# Redesigning a minibinder against a NUDIX hydrolase

The target is a NUDIX hydrolase from Hyphomicrobiales.

Target sequence: MSKVPLRAHLLHFIFRFTRPMTMGVRIVVLNDVQEILLVRHTYIDGWYLPGGGVEIGHTAAHTAGKELFEETGITCLCEPKLFAVYANKKVTKRDHVLLYKVEKWEQTKAFAANWEIKEAGFFALDALPANTTQSTKDRLAEMLDGKEISQIW

Starting binder: DNEEMLALVKILEAALEALEELAIRIVKNDDDDDDDDDDDEELEALAKIMKEIYKKWRRIVFRLQ

Modelled complex:
Amino acid sequence: MSKVPLRAHLLHFIFRFTRPMTMGVRIVVLNDVQEILLVRHTYIDGWYLPGGGVEIGHTAAHTAGKELFEETGITCLCEPKLFAVYANKKVTKRDHVLLYKVEKWEQTKAFAANWEIKEAGFFALDALPANTTQSTKDRLAEMLDGKEISQIW
Amino acid sequence: DNEEMLALVKILEAALEALEELAIRIVKNDDDDDDDDDDDEELEALAKIMKEIYKKWRRIVFRLQ
Repeated sequence: MSKVPLRAHLLHFIFRFTRPMTMGVRIVVLNDVQEILLVRHTYIDGWYLPGGGVEIGHTAAHTAGKELFEETGITCLCEPKLFAVYANKKVTKRDHVLLYKVEKWEQTKAFAANWEIKEAGFFALDALPANTTQSTKDRLAEMLDGKEISQIW
Repeated sequence: DNEEMLALVKILEAALEALEELAIRIVKNDDDDDDDDDDDEELEALAKIMKEIYKKWRRIVFRLQ
């Protein structure tokens, strides 16, 4: 009997590390005075939309709600709504970012800084903090000002 | 910094691609080897190394999203 089944299983297992694409989510939350929720991470400079990577076995919408809560203490009161999908070629050709908007939400846990997130806050759209990423600005223009939606993050 | 993490992503991705190619060659060129257990051991060792590289690559990619 050939060992082809074991060898095929090992090679198939190896392909798990080179063939898959990755997905991340980013979440737009606006308060009732139209300020945008942004976070600063401990490991990277700049202000970003809340978000994170989509793990095996989880949906992107679930991940959007989970990451939002973990990073900021905000609970979604309705399912996050997918706005658009973007290739994230600056990082790797394998990566995509999915942009969600949360229409109904509640702060159910007070924000507290931790080893991952330094700061979080709501900012006026015309007074975004220094070092707000250009990707964030471009996406907000698409979602809020009706600019043509890019295919690149 | 962000540029250092970007460079590391590219290095780790290149390493994974090179190790995959090696694994494919081991399977493809296994016609004169009289001990298939050595090839299975090599593939298993590659898989373990690649798994660890992939975990680091994925973590950095997620941070850069």

Every structure and outcome here is a computational prediction, and none comes from an assay.

## Round 1: What does A23K do to the binder?

Result: A23K is predicted to be highly damaging. The original alanine, in the binder's first helix, nestles against target I14, and the variant cannot be placed reliably. A long, charged lysine probably fits poorly against this hydrophobic helix face.

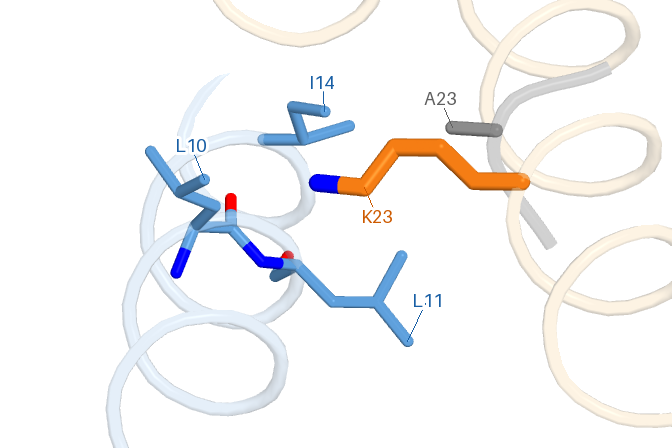
A23K overlaid on the earlier pose near target L10, L11 and I14, with the old side chain gray, the new one orange and target residues blue. The close-ups each come from a single predicted structure, whose polar contacts are dashed; some don't hold up in repeat predictions, and the text doesn't count them.

## Round 2: How do E20Q and Q65F fare together?

Result: The pair comes out far behind in the prediction, with no dependable binding mode. Binder E20 makes a hydrogen bond to target T18 and a salt bridge to R19, while the binder's terminal Q65 hydrogen-bonds to target D95. Glutamine removes the charge at 20 and phenylalanine the polar side chain at 65, so either could be responsible.

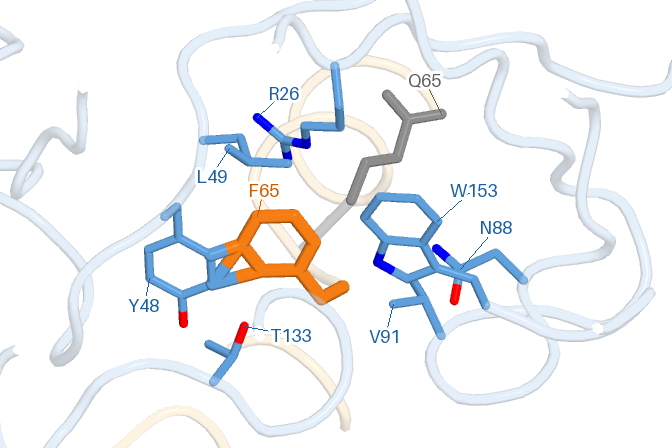
Q65F with target R26, Y48, L49, N88, V91, T133 and W153.

## Round 3: What happens with D30L and F62S?

Result: This variant is a poorer predicted binder. In the binder's loop, leucine at 30 still touches target R7 but cannot form aspartate's salt bridge. Near the end of the second helix, F62 rests against target T22 and G53, whereas serine only grazes G53. Both losses may contribute.

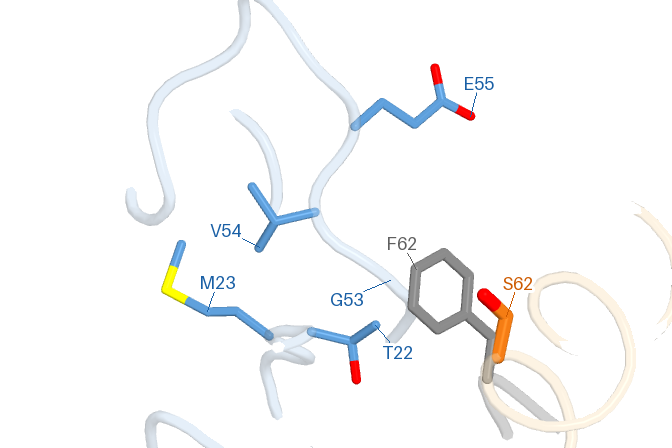
F62S with target T22, M23, G53, V54 and E55.

## Round 4: What is the effect of M50W?

Result: M50W is predicted to be strongly deleterious. Methionine in the binder's second helix lies against target I14 and F17, and with tryptophan the modelled complex becomes unreliable. Both are hydrophobic, so the likelier problem is the bulk of the rigid rings.

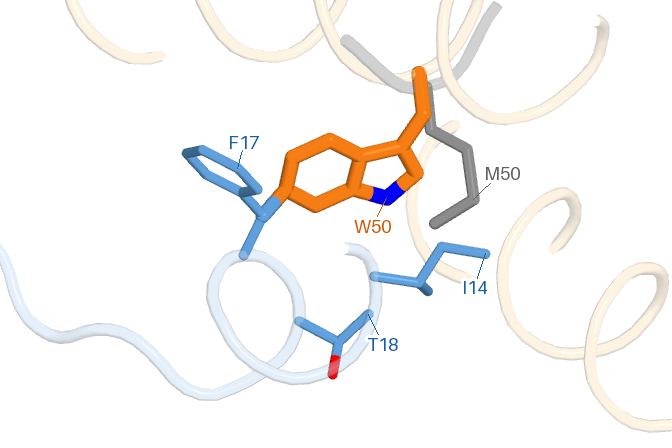
M50W with target I14, F17 and T18.

## Round 5: Where do K51M and I53T leave the design?

Result: They come out behind the current lead, still the starting binder, in the prediction. Methionine at 51 leans on target F17 just as lysine does, and neither residue at 53 holds a lasting target contact. The contacts don't explain the decline, though threonine, which favors helices less than isoleucine, might unsettle the second helix.

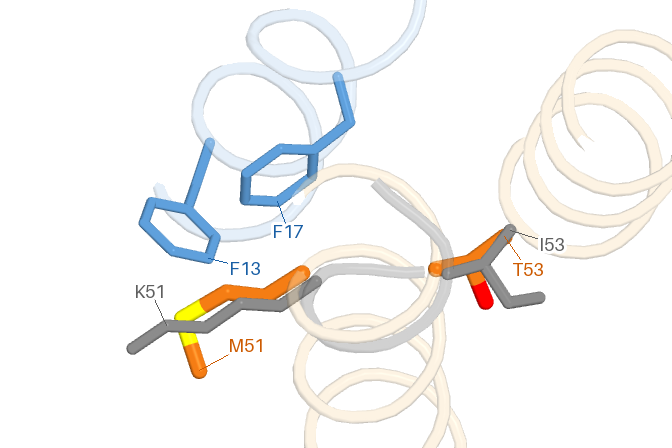
K51M and I53T with target F13 and F17.

## Round 6: What about E20A with Y54H?

Result: The combination is predicted to be very damaging, and its position on the target is uncertain. Alanine cannot make glutamate's polar bonds to target T18 and R19. In the binder's second helix, Y54 lies against target F17, and histidine offers a smaller, more polar ring. Position 20 has again lost its charge, but never in isolation.

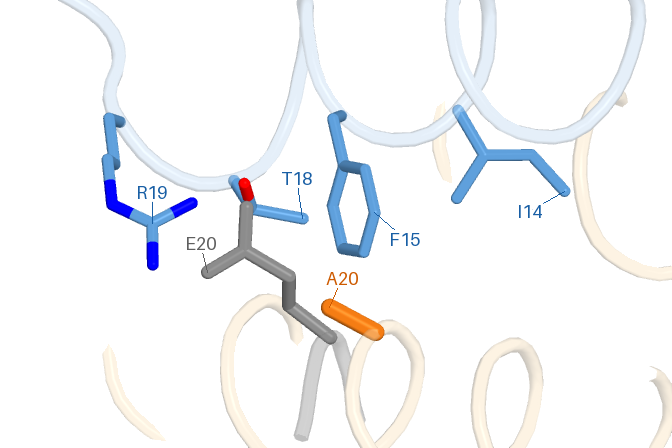
E20A with target I14, F15, T18 and R19.

## Round 7: How does R63A compare?

Result: R63A is predicted to be advantageous and becomes the current lead. Arginine, near the binder's C-terminus, touches target Y43, while alanine reaches both Y43 and I44. The binder's backbone now hydrogen-bonds to target R26 from positions 62 and 63 instead of 65, and binder F62 adds contacts with target M23 and G24. Removing a long, positive side chain near R26 plausibly lets the helix end settle in.

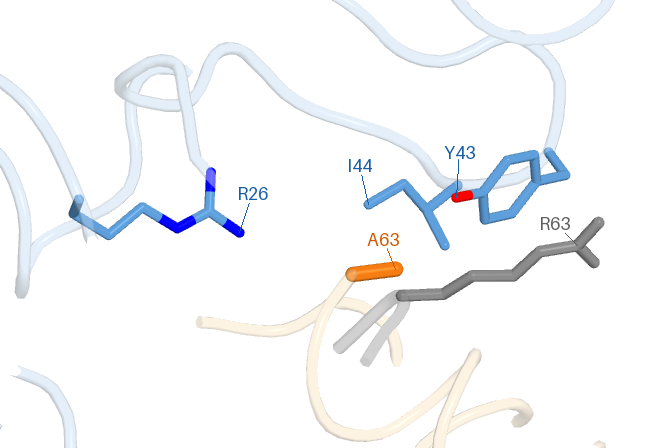
R63A with target R26, Y43 and I44.

## Round 8: What comes of L43E and F62T?

Result: Together they are predicted to be neutral, so the lead stands. Glutamate at 43, early in the second helix, keeps leucine's contacts with target R7 and L10 and adds a salt bridge to R7. Threonine at 62 retains the backbone bond to target R26 but trades the ring's broad contacts for G52. Binder E13 and E17 lose their salt bridges to target R94, so gains and losses may cancel.

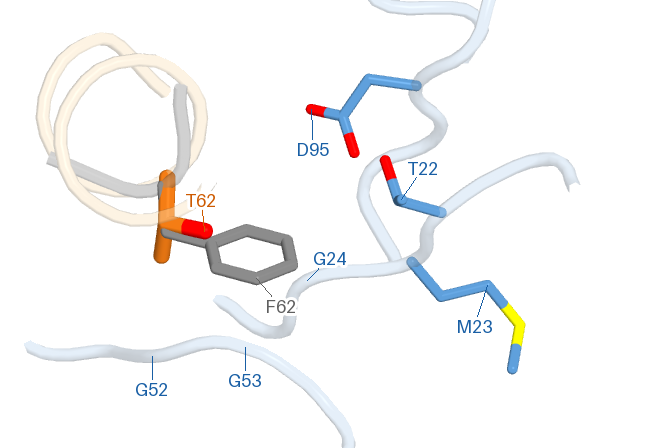
F62T with target T22, M23, G24, G52, G53 and D95.

## Round 9: What does K51M do alone?

Result: K51M is predicted to be tolerated, but is not carried forward. Either side chain touches target F17, suggesting that lysine contributes its hydrocarbon stem more than its charge. This points to I53T as the trouble in round 5, although the lead has since changed.

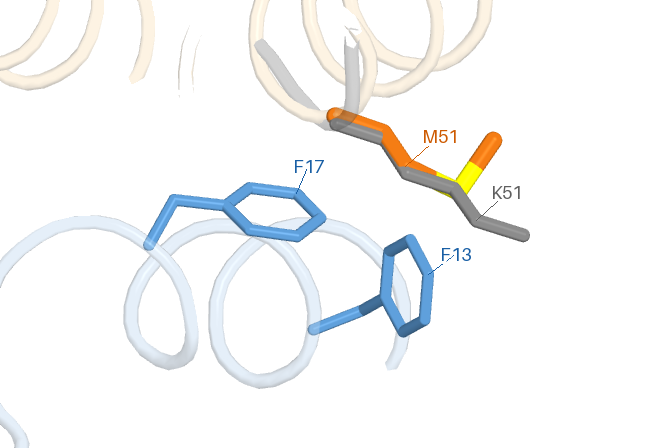
K51M with target F13 and F17.

## Round 10: How does the binder respond to E13A and L16F?

Result: It becomes a much poorer predicted binder, with no trustworthy placement. Both substitutions lie in the first helix. Alanine removes E13's hydrogen bond to target T92 and salt bridge to R94, and phenylalanine adds bulk where L16 only brushes target F17 and T18. Lost polar bonds, crowding or both could be the cause.

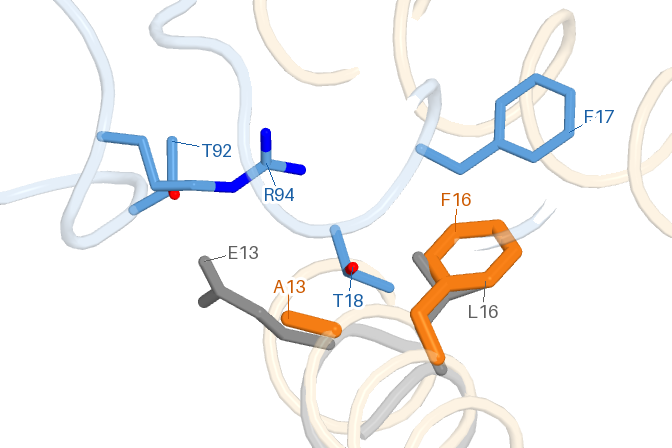
E13A and L16F with target F17, T18, T92 and R94.

## Round 11: What follows from L16I and A63L?

Result: The prediction puts this variant far behind. Isoleucine at 16 makes firmer contact with target T18, and leucine at 63 reaches target H41 as well as Y43 and I44. However, position 63 loses its backbone bond to target R26, and the binder's salt bridges to target R94 disappear. Leucine may be too large here, though isoleucine's branching could also disturb the first helix.

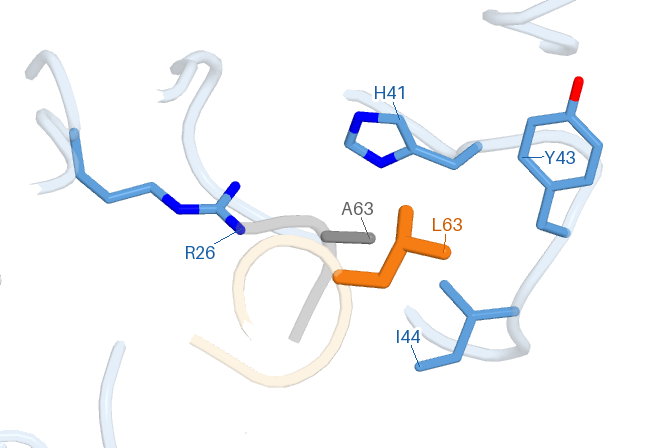
A63L with target R26, H41, Y43 and I44.

## Round 12: What do D31G and A47G change?

Result: The pair comes out level with the lead in the prediction and is set aside. Binder D31, in the loop, only skims target R7, so glycine has little to lose. At 47, in the second helix, glycine loosens alanine's contact with target F13 and I14 at no evident cost.

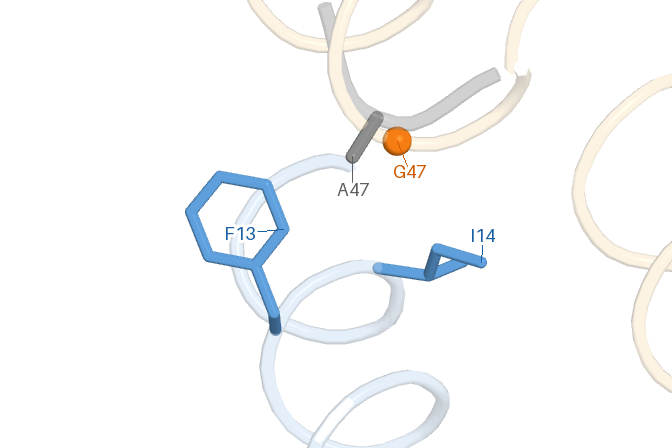
A47G with target F13 and I14.

## Round 13: How do D30N and R58F turn out?

Result: These substitutions are predicted to be severely deleterious, leaving the binding mode unresolved. Asparagine cannot keep D30's salt bridge to target R7. Phenylalanine cannot replace the bonds that R58, in the binder's second helix, makes to target E55 and the backbone of V54. Removing D30's charge accompanied a milder decline in round 3, which hints at R58F without isolating it.

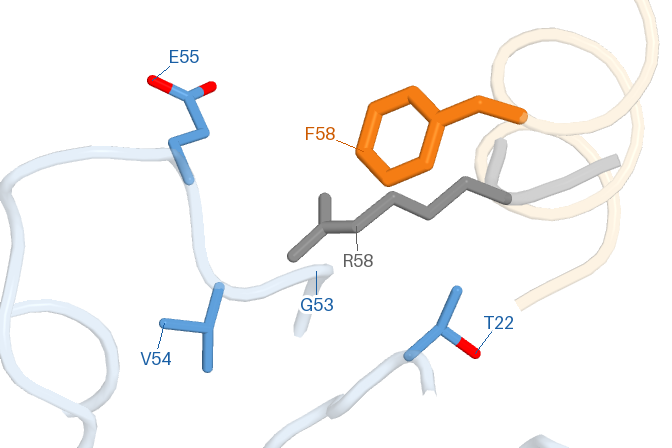
R58F with target T22, G53, V54 and E55.

## Round 14: What is the outcome of N2R and D36N?

Result: They are predicted to be neutral and are not kept. At the binder's N-terminus, arginine preserves asparagine's hydrogen bond to target Y48 but loses contact with D45. In the loop, D36N gives up a salt bridge to target R7, perhaps affordable with so many acidic neighbors.

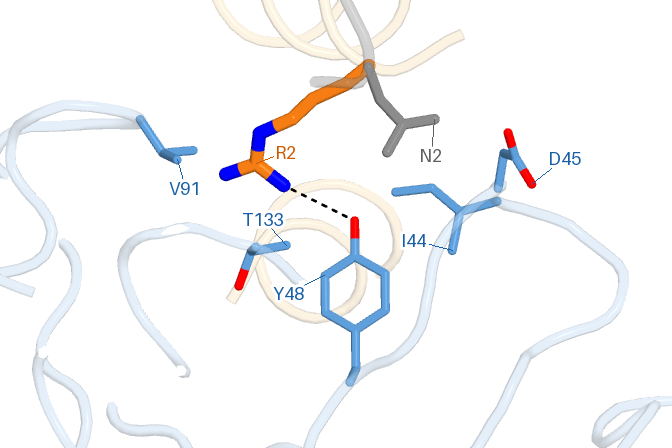
N2R with target I44, D45, Y48, V91 and T133.

## Round 15: Where do D32V and D33E land?

Result: The prediction shows no real difference, and the lead stays. Binder D32 has no persistent target contact and D33 merely brushes target R7. Neither replacement engages the target, suggesting that this stretch of loop contributes little.

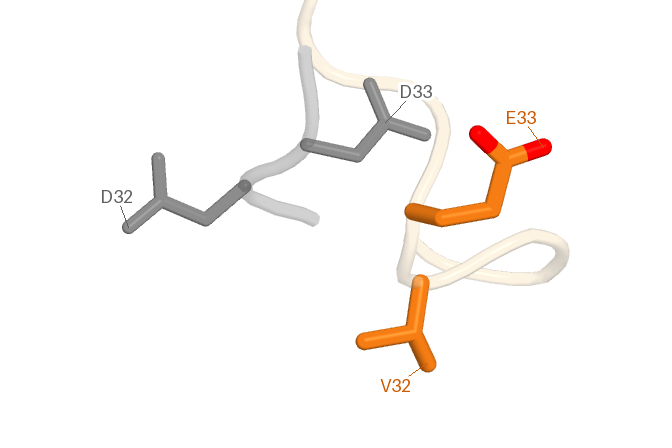
D32V and D33E, with the old binder overlaid on the new pose and no target residue close enough to draw.

## Round 16: What does D31S do?

Result: D31S is predicted to be tolerated, leaving the lead unchanged. Serine drops aspartate's faint contact with target R7. As with glycine in round 12, this loop position appears not to need its charge.

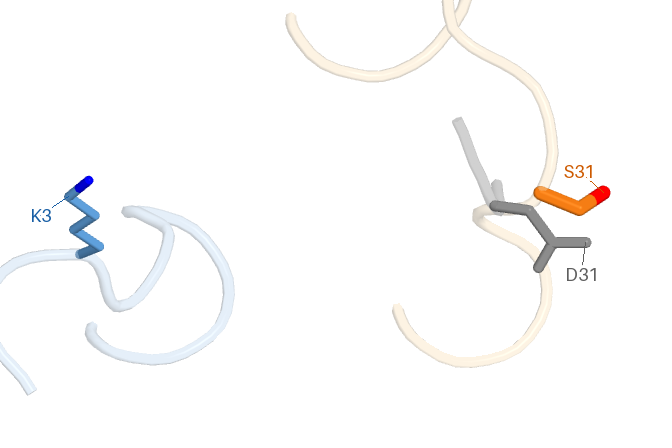
D31S with target K3.

## Round 17: How do M50A and F62I perform?

Result: This variant is a better predicted binder and becomes the current lead. Alanine at 50 gives up methionine's close contact with target I14 and F17, only grazing F17 and T18. Isoleucine at 62 keeps the backbone bond to target R26 and sits against G52 and G53.

Elsewhere, binder L16, E20 and Y54 gain nonpolar contacts with target T18, R19 and P20, respectively. Smaller side chains may let the helices seat more closely, consistent with tryptophan's poor showing at 50, but neither substitution can take sole credit.

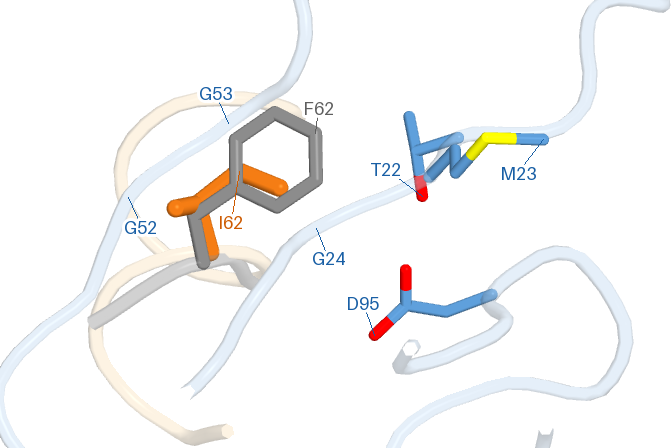
F62I with target T22, M23, G24, G52, G53 and D95.

## Round 18: What happens with E20D and I60L?

Result: The pair is predicted to be beneficial and takes over as the current lead. Aspartate keeps glutamate's contacts, including the hydrogen bond to target T18 and salt bridge to R19. Position 60, in the second helix, has no lasting target contact either way. Binder E13 gains packing against target R94, while A63 loses its backbone bond to target R26.

The contacts don't clearly explain the gain. A shorter acid may hold the same bonds with less flexibility, or leucine may stabilize the helix.

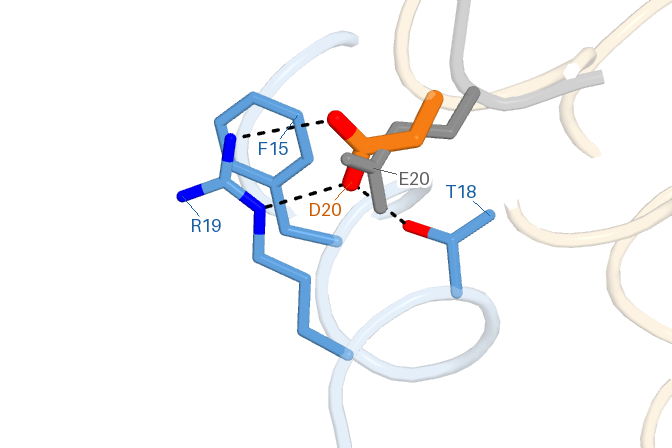
E20D with target F15, T18 and R19.

## Round 19: What does A47G do alone?

Result: A47G is predicted to be neutral and is not adopted. Alanine's contact with target F13 and I14 again fades to a light touch, suggesting that its methyl group is dispensable.

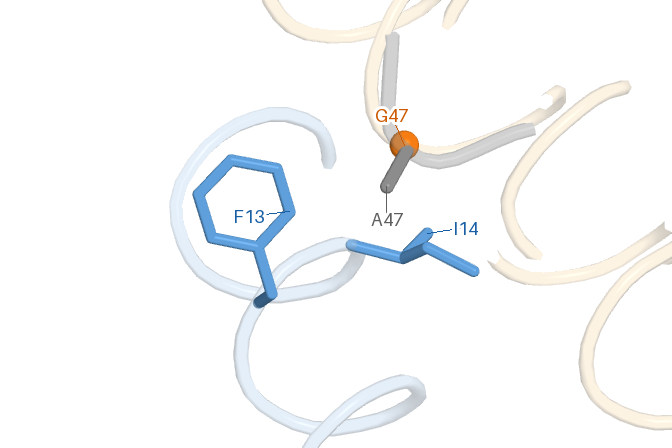
A47G with target F13 and I14.

## The final design and what the target wants

The best design is the round 18 lead, carrying E20D, M50A, I60L, F62I and R63A. It is a far better predicted binder than the start, with a confidently modelled interface.

Final binder: DNEEMLALVKILEAALEALDELAIRIVKNDDDDDDDDDDDEELEALAKIAKEIYKKWRRLVIALQ

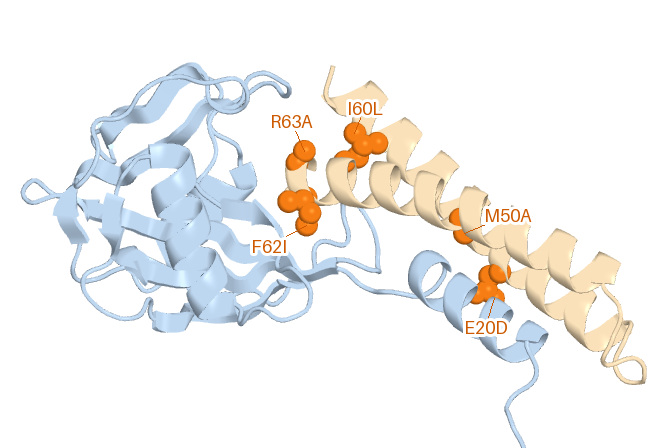
The final complex, with the target pale blue, the binder pale orange and side chains that differ from the start as orange spheres.

Along the target's hydrophobic helix, from L10 to F17, the predictions favor a close, largely nonpolar fit. Binder I24, V27, L43 and Y54 cover this surface, with alanines at 23 and 50. Avoid lysine at 23 and tryptophan at 50.

They also favor keeping complementary charges: an acid at binder position 20 for target T18 and R19, E13 for target T92 and R94, and R58 for target E55. Every variant removing one of these charges fares much worse, though each also carries another substitution.

At the C-terminal end, the favored design has isoleucine at 62, against target G52 and G53 with its backbone bonded to R26, and alanine at 63 beside target Y43, rather than arginine or leucine. Binder W57, V61 and L64, never varied, supply further packing around target T22, V91 and I44, while Q65 hydrogen-bonds to target D95. Loop positions 31 to 33 and 36 appear forgiving, but both variants that remove D30's charge are poorer predicted binders, so that aspartate is safer kept.